# Antibody Fv design against an ArsR family regulator

The binder covered a surface near the C-terminal end of an ArsR family transcriptional regulator from Bacillota. There, helices and a short connecting loop presented acidic side chains, exposed backbone, an aliphatic patch and a tryptophan.

Target: MWRNIGGVSVKKTLAITKALADENRLRIIMMVKDREACVCQIVEVIGNAPSTVSKHLSILKAAGLLDSYKQGRWIYYHRPARPSTAVEMALNFVFDSLKDSEVIAQDRLVGKVVCEQDPEELTKWQRER

Starting Fv: VH: QVQLQHSGGGLEQPGGSLRISCAASGFTISKSLVSWVRQAPGKGLQWVSTITRRGGTQHYADSVRGRFTVSRDTSKNMVYLQMNSLRVEDTALYYCVKVYVYFLFWGQGTLVTVSS VL: DIQMTQSPATLSVSPGETVTLSCRASQSIFNLLAWYRHKAGQAPMILVSGASNRASGAPARFSGSGYGTEFTLTITSLQSEDFAVYYCLQTDASSLTFGQGTKVEVK

In silico complex, binder last:
């Protein structure tokens, strides 16, 4: 049993589609497709305020479209390791639909550098500019 | 204050080996993206190698791949470049560089000379 | 592998002139481009980040533009400290890619 068997409902499906109905949330999904990121790193790539990014992450996590873990004081977000069937299908739709997007290609290139920055140093930089 | 202090340069013969080192202060090596850059006499800046923060993944310019190895020692806050099978064209001033988005923080450089 | 090609290789100009330096990437790097000034015996100094954002501490006479594959650095009213070598630089987590440099020298 490698999939969530008990989770399919109209309400859960609606939560997934509502979570996908935002440009920045789609960009976040693509940003964490192949790597993990904390809020400050997502802020640096996407450009929204930290509180806005945190809301996006909360919506995505509640829909099962990403997951997180804590390392020290930092929370890292990443694609789910064991998505439900509905989530897996939704993520594959997003990945396939956006694979050739120029915006996504730029985000992922910027994200390579940004995600190698120490979150503590990056947060200081962001406050000072 | 970010500082990078070099050591280990010198003279070697072609085919020889040398290890150069970079000691970091004001930041933690294992939390940083660090690169080696060199400048041969009369030439521009050339990227040599990178060790990444996450996973410590090693990247190399084609001209040094298979001959040079980048590594780090987190207990000593040091980065190393092990240079094997040295060639005359490896003669250069070698810098370690902390990479902070667009900003580069440079060490003072150490001279490596390869001649018979 | 991305290659950065700068032009001209050398530029001979007088103080007070306005100059434009060019940098071309072999494939799109979007706005992920920085400009550096390198004076002999000193560490390179950042002038522009993100193709167009003047770095804190860089003089106001420096401005950058470009996106994709074509980038420029403009220096208005050249000062004595501006006679140096200029590099465009692209970075990612795996490498630092420098152009060959443009030497700006006094006529």
């Amino acid at each position: 049993m490698w999939r969530n068997i008990g989770g399919v409902s109209v309400k859960k499906t609606l939560a997934i589609t509502k979570a996908l109905a935002d440009e920045n949330r789609l960009r976040i999904i693509m940003m964490v497709k192949d790597r993990e990121a904390c809020v400050c790193q997502i802020v640096e790539v996407i450009g929204n305020a930290p509180s806005t990014v945190s809301k996006h992450l909360s919506i995505l996590k509640a829909a099962g479209l990403l997951d997180s873990y804590k390392q020290g004081r930092w929370i890292y977000y990443h694609r789910p390791a064991r998505p439900s069937t509905a989530v897996e299908m939704a993520l594959n739709f997003v990945f396939d639909s956006l694979k050739d997007s120029e915006v996504i290609a730029q985000d992922r290139l910027v994200g390579k550098v940004v995600c190698e920055q120490d979150p503590e140093e990056l947060t200081k930089w962001q406050r000072e500019r | 204050q970010v500082q990078l202090q070099h050591s280990g340069g010198g003279l070697e013969q072609p085919g020889g080996s040398l290890r150069i080192s970079c000691a970091a202060s004001g930041f933690t090596i294992s939390k940083s993206l660090v690169s080696w850059v060199r400048q041969a006499p009369g030439k521009g800046l050339q990227w040599v190698s990178t060790i990444t923060r996450r996973g410590g993944t090693q990247h190399y310019a084609d001209s040094v791949r298979g001959r040079f190895t980048v590594s780090r020692d987190t207990s000593k806050n040091m980065v190393y470049l092990q240079m094997n099978s040295l060639r005359v064209e490896d003669t250069a001033l070698y810098y370690c560089v902390k990479v902070y988005v667009y900003f580069l923080f440079w060490g003072q450089g150490t001279l490596v000379t390869v001649s018979s | 592998d991305i290659q950065m090609t700068q032009s001209p290789a050398t530029l001979s100009v007088s103080p007070g002139e306005t100059v434009t330096l060019s940098c071309r990437a072999s494939q799109s790097i979007f706005n992920l481009l920085a400009w550096y000034r390198h004076k002999a015996g000193q560490a390179p100094m950042i002038l522009v980040s993100g193709a167009s954002n003047r770095a804190s501490g860089a003089p106001a006479r420096f401005s950058g533009s470009g996106y994709g594959t074509e980038f420029t650095l403009t220096i208005t009213s050249l000062q004595s400290e501006d006679f140096a070598v200029y590099y465009c630089l692209q970075t990612d987590a795996s490498s630092l890619t420098f152009g060959q440099g443009t030497k700006v020298e006094v006529k």

All structures were predicted, and each statement about binding reflects a computed assessment of the interface rather than a measurement. Binder residues carry H: (heavy chain) or L: (light chain), and unprefixed residues belong to the target. Numbering is sequential along each chain. The starting Fv served as the first lead.

## 1. H:V101L + L:A93Y

H:Val101 in CDR-H3 grazed Val113 and Gln117, while L:Ala93 in CDR-L3 rested against Lys112. The candidate was predicted to bind worse. Leucine packed on Val113 and tyrosine on Lys112, but H:Arg54 lost its packing against Glu116. Neither change could be blamed individually.

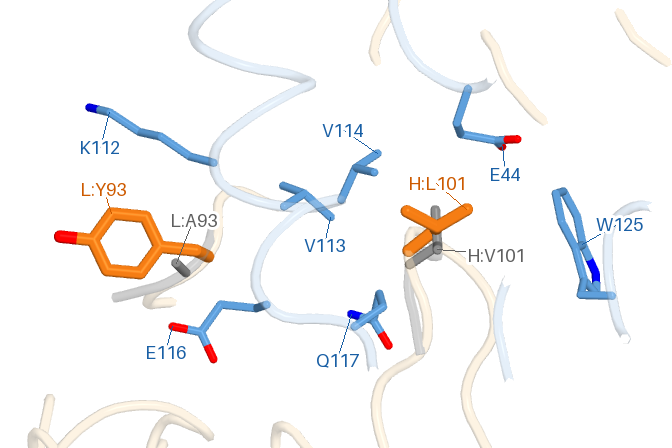
H:V101L and L:A93Y near Lys112, Val113 and Gln117, with old side chains gray, new ones orange and target residues blue. Dashes in these pictures mark polar contacts in a single prediction; only those that persist from model to model count as bonds in the text.

## 2. H:R53E

H:Arg53 in CDR-H2 lay along Glu116, Gln117 and Asp118, its backbone hydrogen-bonded to Glu116. Computed binding went down sharply, and the complex could not be modelled reliably. A carboxylate was probably repelled by this acidic stretch.

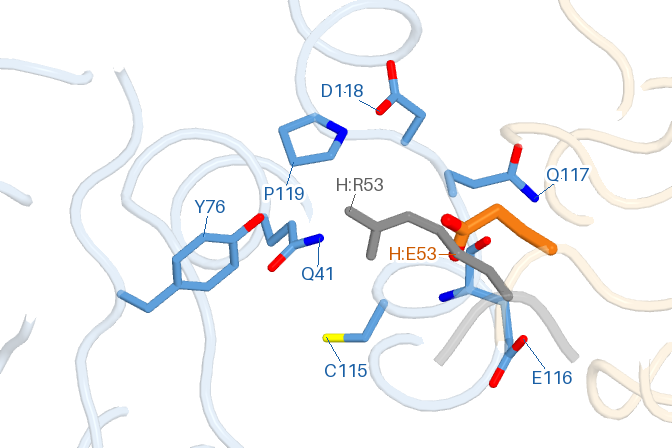
H:R53E beside Glu116, Gln117 and Asp118.

## 3. H:F103W

H:Phe103 in CDR-H3 packed against Trp125. The predicted effect was negative. Tryptophan kept that contact without adding another, and H:Arg54 no longer packed on Glu116. The larger ring may have shifted the fit.

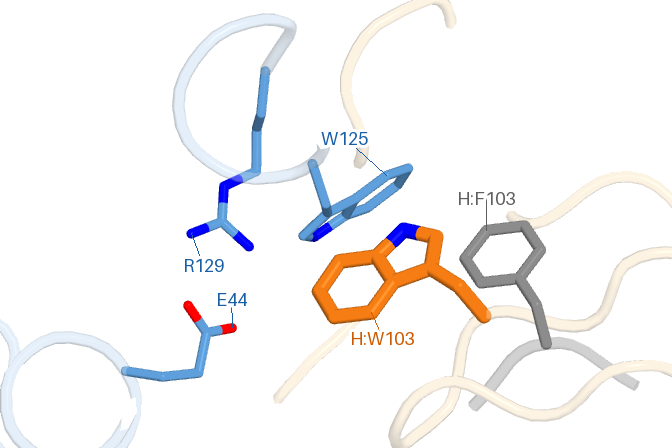
H:F103W beside Trp125.

## 4. L:D92W

L:Asp92 in CDR-L3 only brushed Leu109 and Val113. Its replacement was predicted to be severely damaging, and no dependable binding geometry emerged. Despite the hydrophobic neighbours, there may have been too little room for an indole.

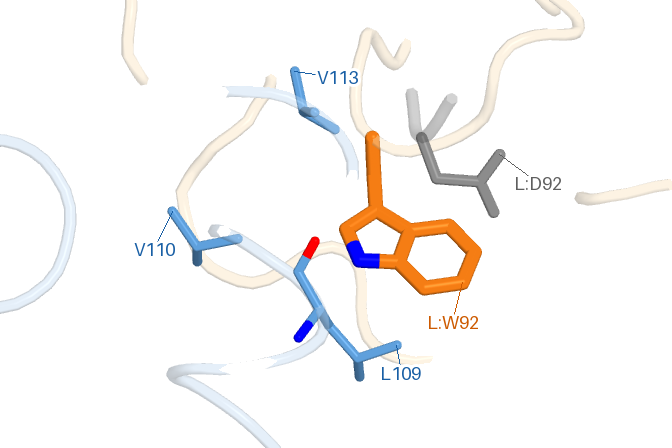
L:D92W near Leu109, Val110 and Val113.

## 5. H:R53I + L:N31Y

H:Arg53 contacted Glu116 through Asp118, and L:Asn31 in CDR-L1 hydrogen-bonded to Gln106. Predicted binding was reduced, with the placement of the Fv uncertain. Isoleucine lacks arginine's charge and side-chain donors, a plausible cost, although this candidate alone could not separate the changes.

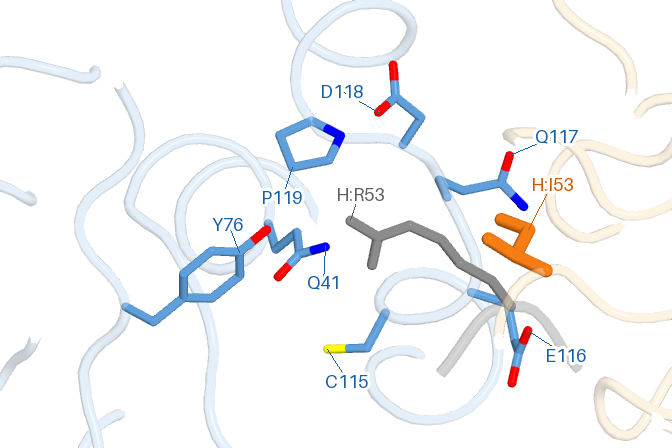
H:R53I beside Glu116, Gln117 and Asp118.

## 6. H:T52N + H:Y100P

H:Thr52 in CDR-H2 made marginal contact with Glu116. H:Tyr100 in CDR-H3 packed on Gln117 and Trp125 and hydrogen-bonded to the Glu121 backbone. The pair was predicted to bind much worse and gave no trustworthy pose. Proline removed the aromatic ring and may have distorted the loop, though asparagine could also have contributed.

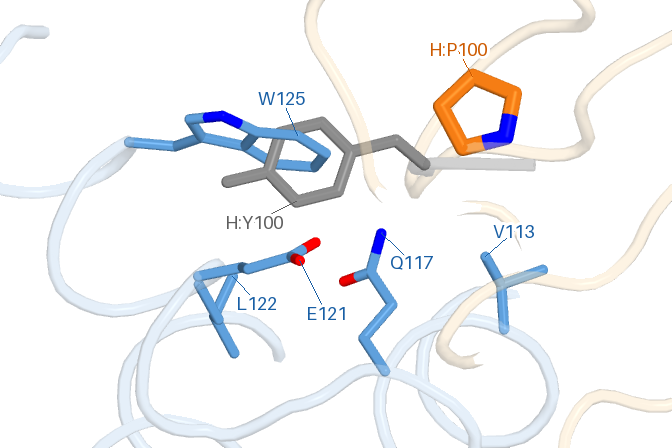
H:Y100P near Gln117, Glu121 and Trp125.

## 7. H:Y100M + H:V101H

H:Tyr100 engaged Gln117, Glu121 and Trp125, while H:Val101 skimmed Val113 and Gln117. Predicted binding was essentially unchanged, and the current lead was retained. Methionine packed on Gln117 and Glu121, and histidine on Val113. The tyrosine hydrogen bond thus appeared dispensable in this combination.

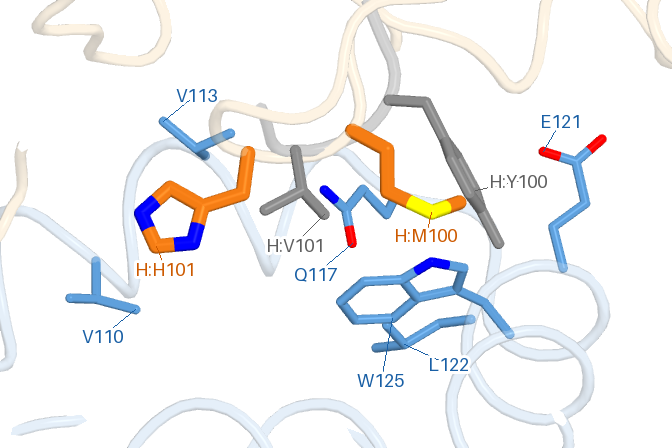
H:Y100M and H:V101H near Val113, Gln117 and Glu121.

## 8. L:N31Y

L:Asn31 formed a hydrogen bond with Gln106. With tyrosine there, computed binding went up, and this candidate became the current lead. The ring packed on Gln106 and Val110, and H:Val101 gained contact with Trp125, although H:Arg54 lost its Glu116 packing. Covering the helix surface apparently outweighed the hydrogen bond. The result also implicated H:R53I in the decline of candidate 5.

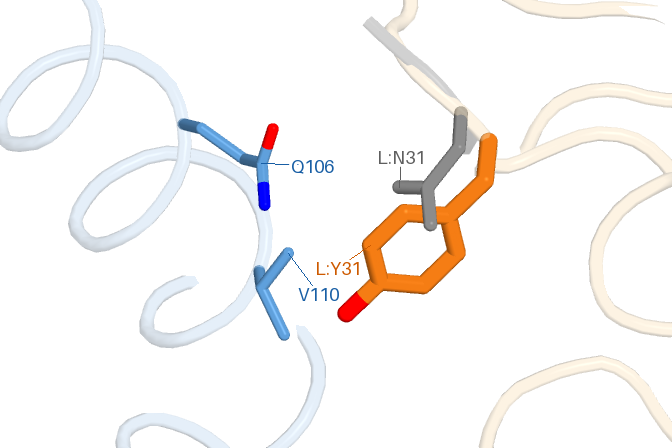
L:N31Y beside Gln106 and Val110.

## 9. H:F27N + H:V101N

H:Phe27 in CDR-H1 lay at the fringe of Glu121. In the current lead, H:Val101 packed on Gln117 and Trp125, and its backbone hydrogen-bonded to Gln117. The predicted effect was strongly negative. H:Asn27 remained peripheral, H:Asn101 made only glancing contacts, and H:Lys31 lost its packing on Asp118. Weaker CDR-H3 packing was a likely cause, but the phenylalanine may also have supported its own loop.

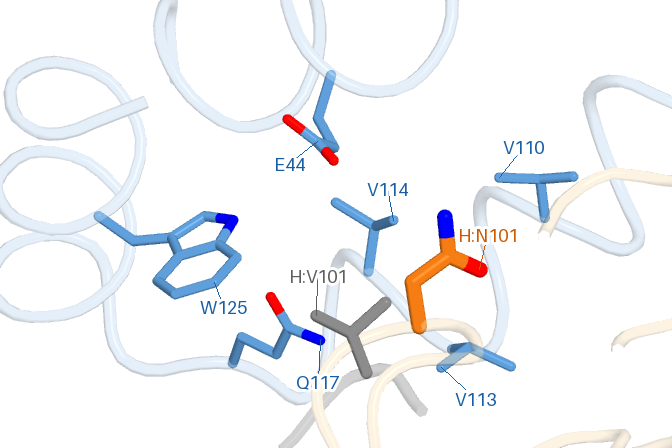
H:V101N near Val113, Val114, Gln117 and Trp125.

## 10. L:T91V

L:Thr91 in CDR-L3 sat at the edge of Val113. The candidate was predicted to bind worse. Valine came no closer to meaningful packing, and H:Val101 lost Trp125. The local contacts did not explain the decline.

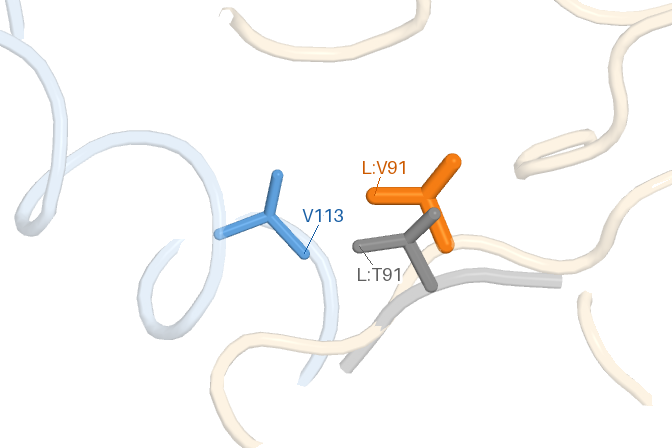
L:T91V beside Val113.

## 11. H:R54K + L:F30G

H:Arg54 in CDR-H2 packed and formed a salt bridge with Glu36, and its backbone hydrogen-bonded to Glu116. L:Phe30 in CDR-L1 covered Glu102, Ala105, Gln106 and Leu109. Computed binding fell steeply. Lysine kept only the salt bridge, and glycine made no stable contact. New interactions from H:Arg53 and framework L:Tyr67 did not compensate. Glycine may have loosened CDR-L1, but its role was not isolated.

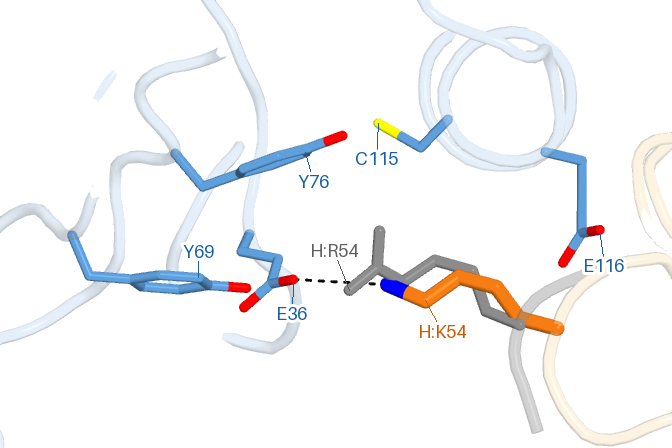
H:R54K near Glu36 and Glu116.

## 12. L:L32P

L:Leu32 in CDR-L1 leaned on Leu109 and Val110. Predicted binding was reduced. Proline held no consistent contact, and L:Tyr67 lost its hydrogen bond to Gln106. Leucine's reach and nonpolar surface probably suited this aliphatic patch.

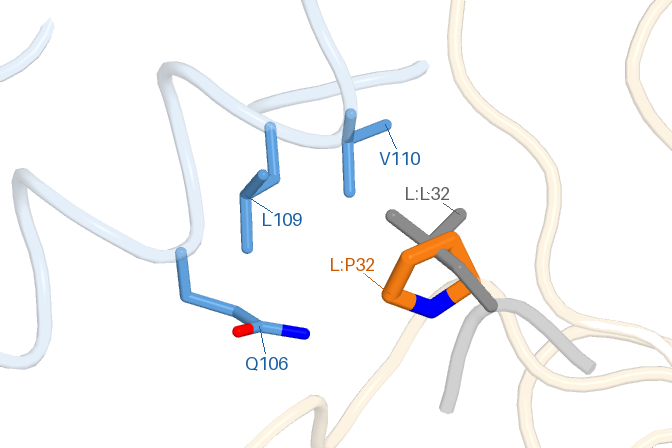
L:L32P near Gln106, Leu109 and Val110.

## 13. H:L33N + L:F30A

H:Leu33 in CDR-H1 packed on Glu116, and L:Phe30 spanned Glu102, Ala105, Gln106 and Leu109. The pair was predicted to be advantageous and was carried forward. Asparagine had no steady partner, and alanine only grazed Leu109 and Val110. However, L:Leu32 gained packing on Val113, as did L:Tyr67 on Gln106. H:Arg53 exchanged several contacts for a hydrogen bond to the Glu116 backbone. The Fv may have settled differently, with neither change separately accountable.

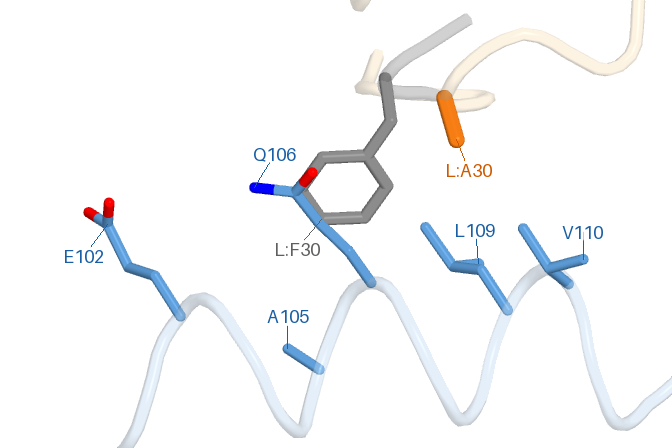
L:F30A near Glu102, Ala105, Gln106, Leu109 and Val110.

## 14. H:N33L + H:R54V + H:Y100F + H:V101L

In the current lead, H:Asn33 lacked a stable contact, H:Arg54 formed a salt bridge with Glu36, and H:Tyr100 packed on Gln117 and Trp125. H:Val101 touched Val113, Val114 and Gln117. Predicted binding was improved, and all four changes were kept.

The restored H:Leu33 and new H:Val54 both packed on Glu116, to which the valine backbone also hydrogen-bonded. H:Phe100 contacted Gln117, Glu121, Leu122 and Trp125. H:Leu101 packed on Val114, Gln117 and Trp125, retaining the backbone bond to Gln117. H:Arg53 also regained its hold on Glu116. Together, these gains seemed to outweigh losing the Glu36 salt bridge and the contacts of H:Tyr102 with Glu44 and L:Leu32 with Val113.

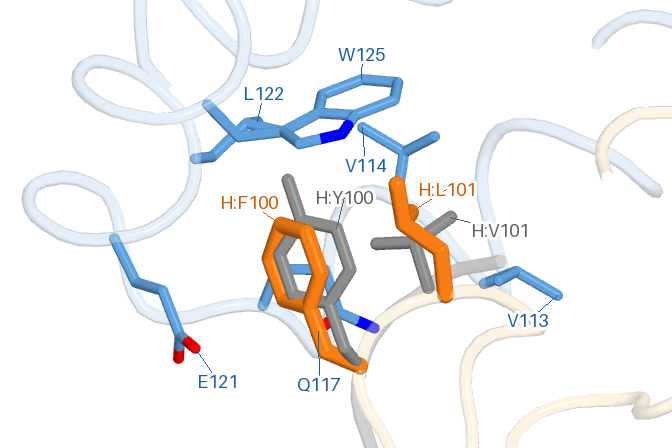
H:Y100F and H:V101L near Val114, Gln117, Leu122 and Trp125.

## 15. H:F100W + L:Y31W

H:Phe100 lay against Gln117, Glu121, Leu122 and Trp125, and L:Tyr31 against Val110. This candidate was predicted to bind far worse. Both tryptophans kept the same partners, while H:Phe103 lost Trp125. Crowding was possible, but the contacts hardly accounted for so large a drop.

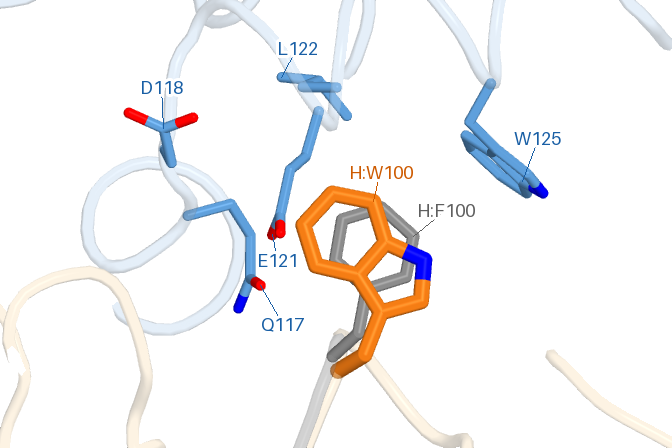
H:F100W near Gln117, Glu121, Leu122 and Trp125.

## 16. H:K31L + H:T52S + H:R53F + L:D92V

H:Lys31 in CDR-H1 packed on Asp118, H:Thr52 brushed Glu116, and L:Asp92 now formed a salt bridge with Lys112. H:Arg53 hydrogen-bonded to the backbone of Cys115, Glu116 and Gln117. The combination was predicted to be highly damaging. Leucine and serine preserved their predecessors' contacts, but phenylalanine only packed on Gln117 and Asp118, and valine abolished the salt bridge. H:Val54 and L:Ala93 also lost interactions. The missing polar bonds probably mattered, although no change was isolated.

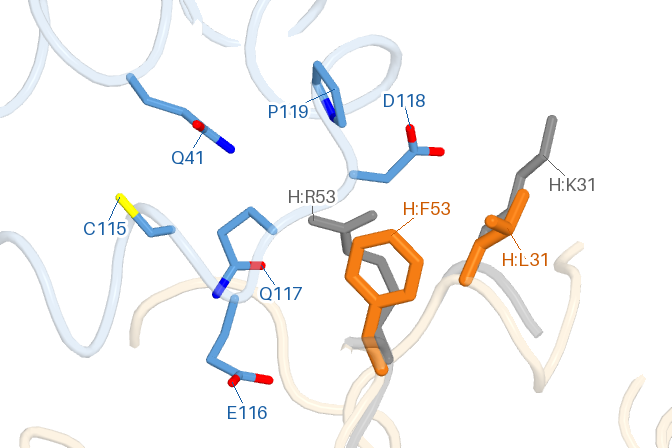
H:R53F and H:K31L near Cys115, Glu116, Gln117 and Asp118.

## Final design and target preferences

Candidate 14 was the best overall, with a confidently modelled interface and far better predicted binding than the start. It carried H:R54V + H:Y100F + H:V101L + L:F30A + L:N31Y.

Final Fv: VH: QVQLQHSGGGLEQPGGSLRISCAASGFTISKSLVSWVRQAPGKGLQWVSTITRVGGTQHYADSVRGRFTVSRDTSKNMVYLQMNSLRVEDTALYYCVKVFLYFLFWGQGTLVTVSS VL: DIQMTQSPATLSVSPGETVTLSCRASQSIAYLLAWYRHKAGQAPMILVSGASNRASGAPARFSGSGYGTEFTLTITSLQSEDFAVYYCLQTDASSLTFGQGTKVEVK

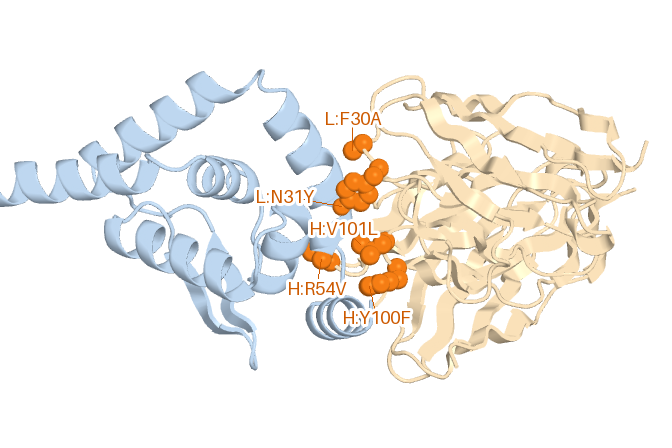
The final complex, with the target pale blue, the binder pale orange and side chains that differ from the start as orange spheres.

The predictions favored arginine at H:53, supplying positive charge and hydrogen-bond donors to the Cys115–Asp118 stretch. In the best design, H:Leu33 and H:Val54 flanked Glu116, while H:Phe100, H:Leu101 and H:Phe103 formed a hydrophobic cluster around Trp125. On the light chain, the predictions favored tyrosine at L:31 and leucine at L:32 over the Leu109–Val110 patch, and a large ring at L:30 was unnecessary. Salt bridges from H:Lys98 to Glu121 and from L:Asp92 to Lys112 completed the interface.

The predictions argued against replacing H:Arg53, particularly with an acid, and against proline at L:32, valine at L:91 and tryptophan at H:103 or L:92. Proline or tryptophan at H:100, asparagine at H:101, glycine at L:30 and tryptophan at L:31 were also disfavored, though only in combination with other changes.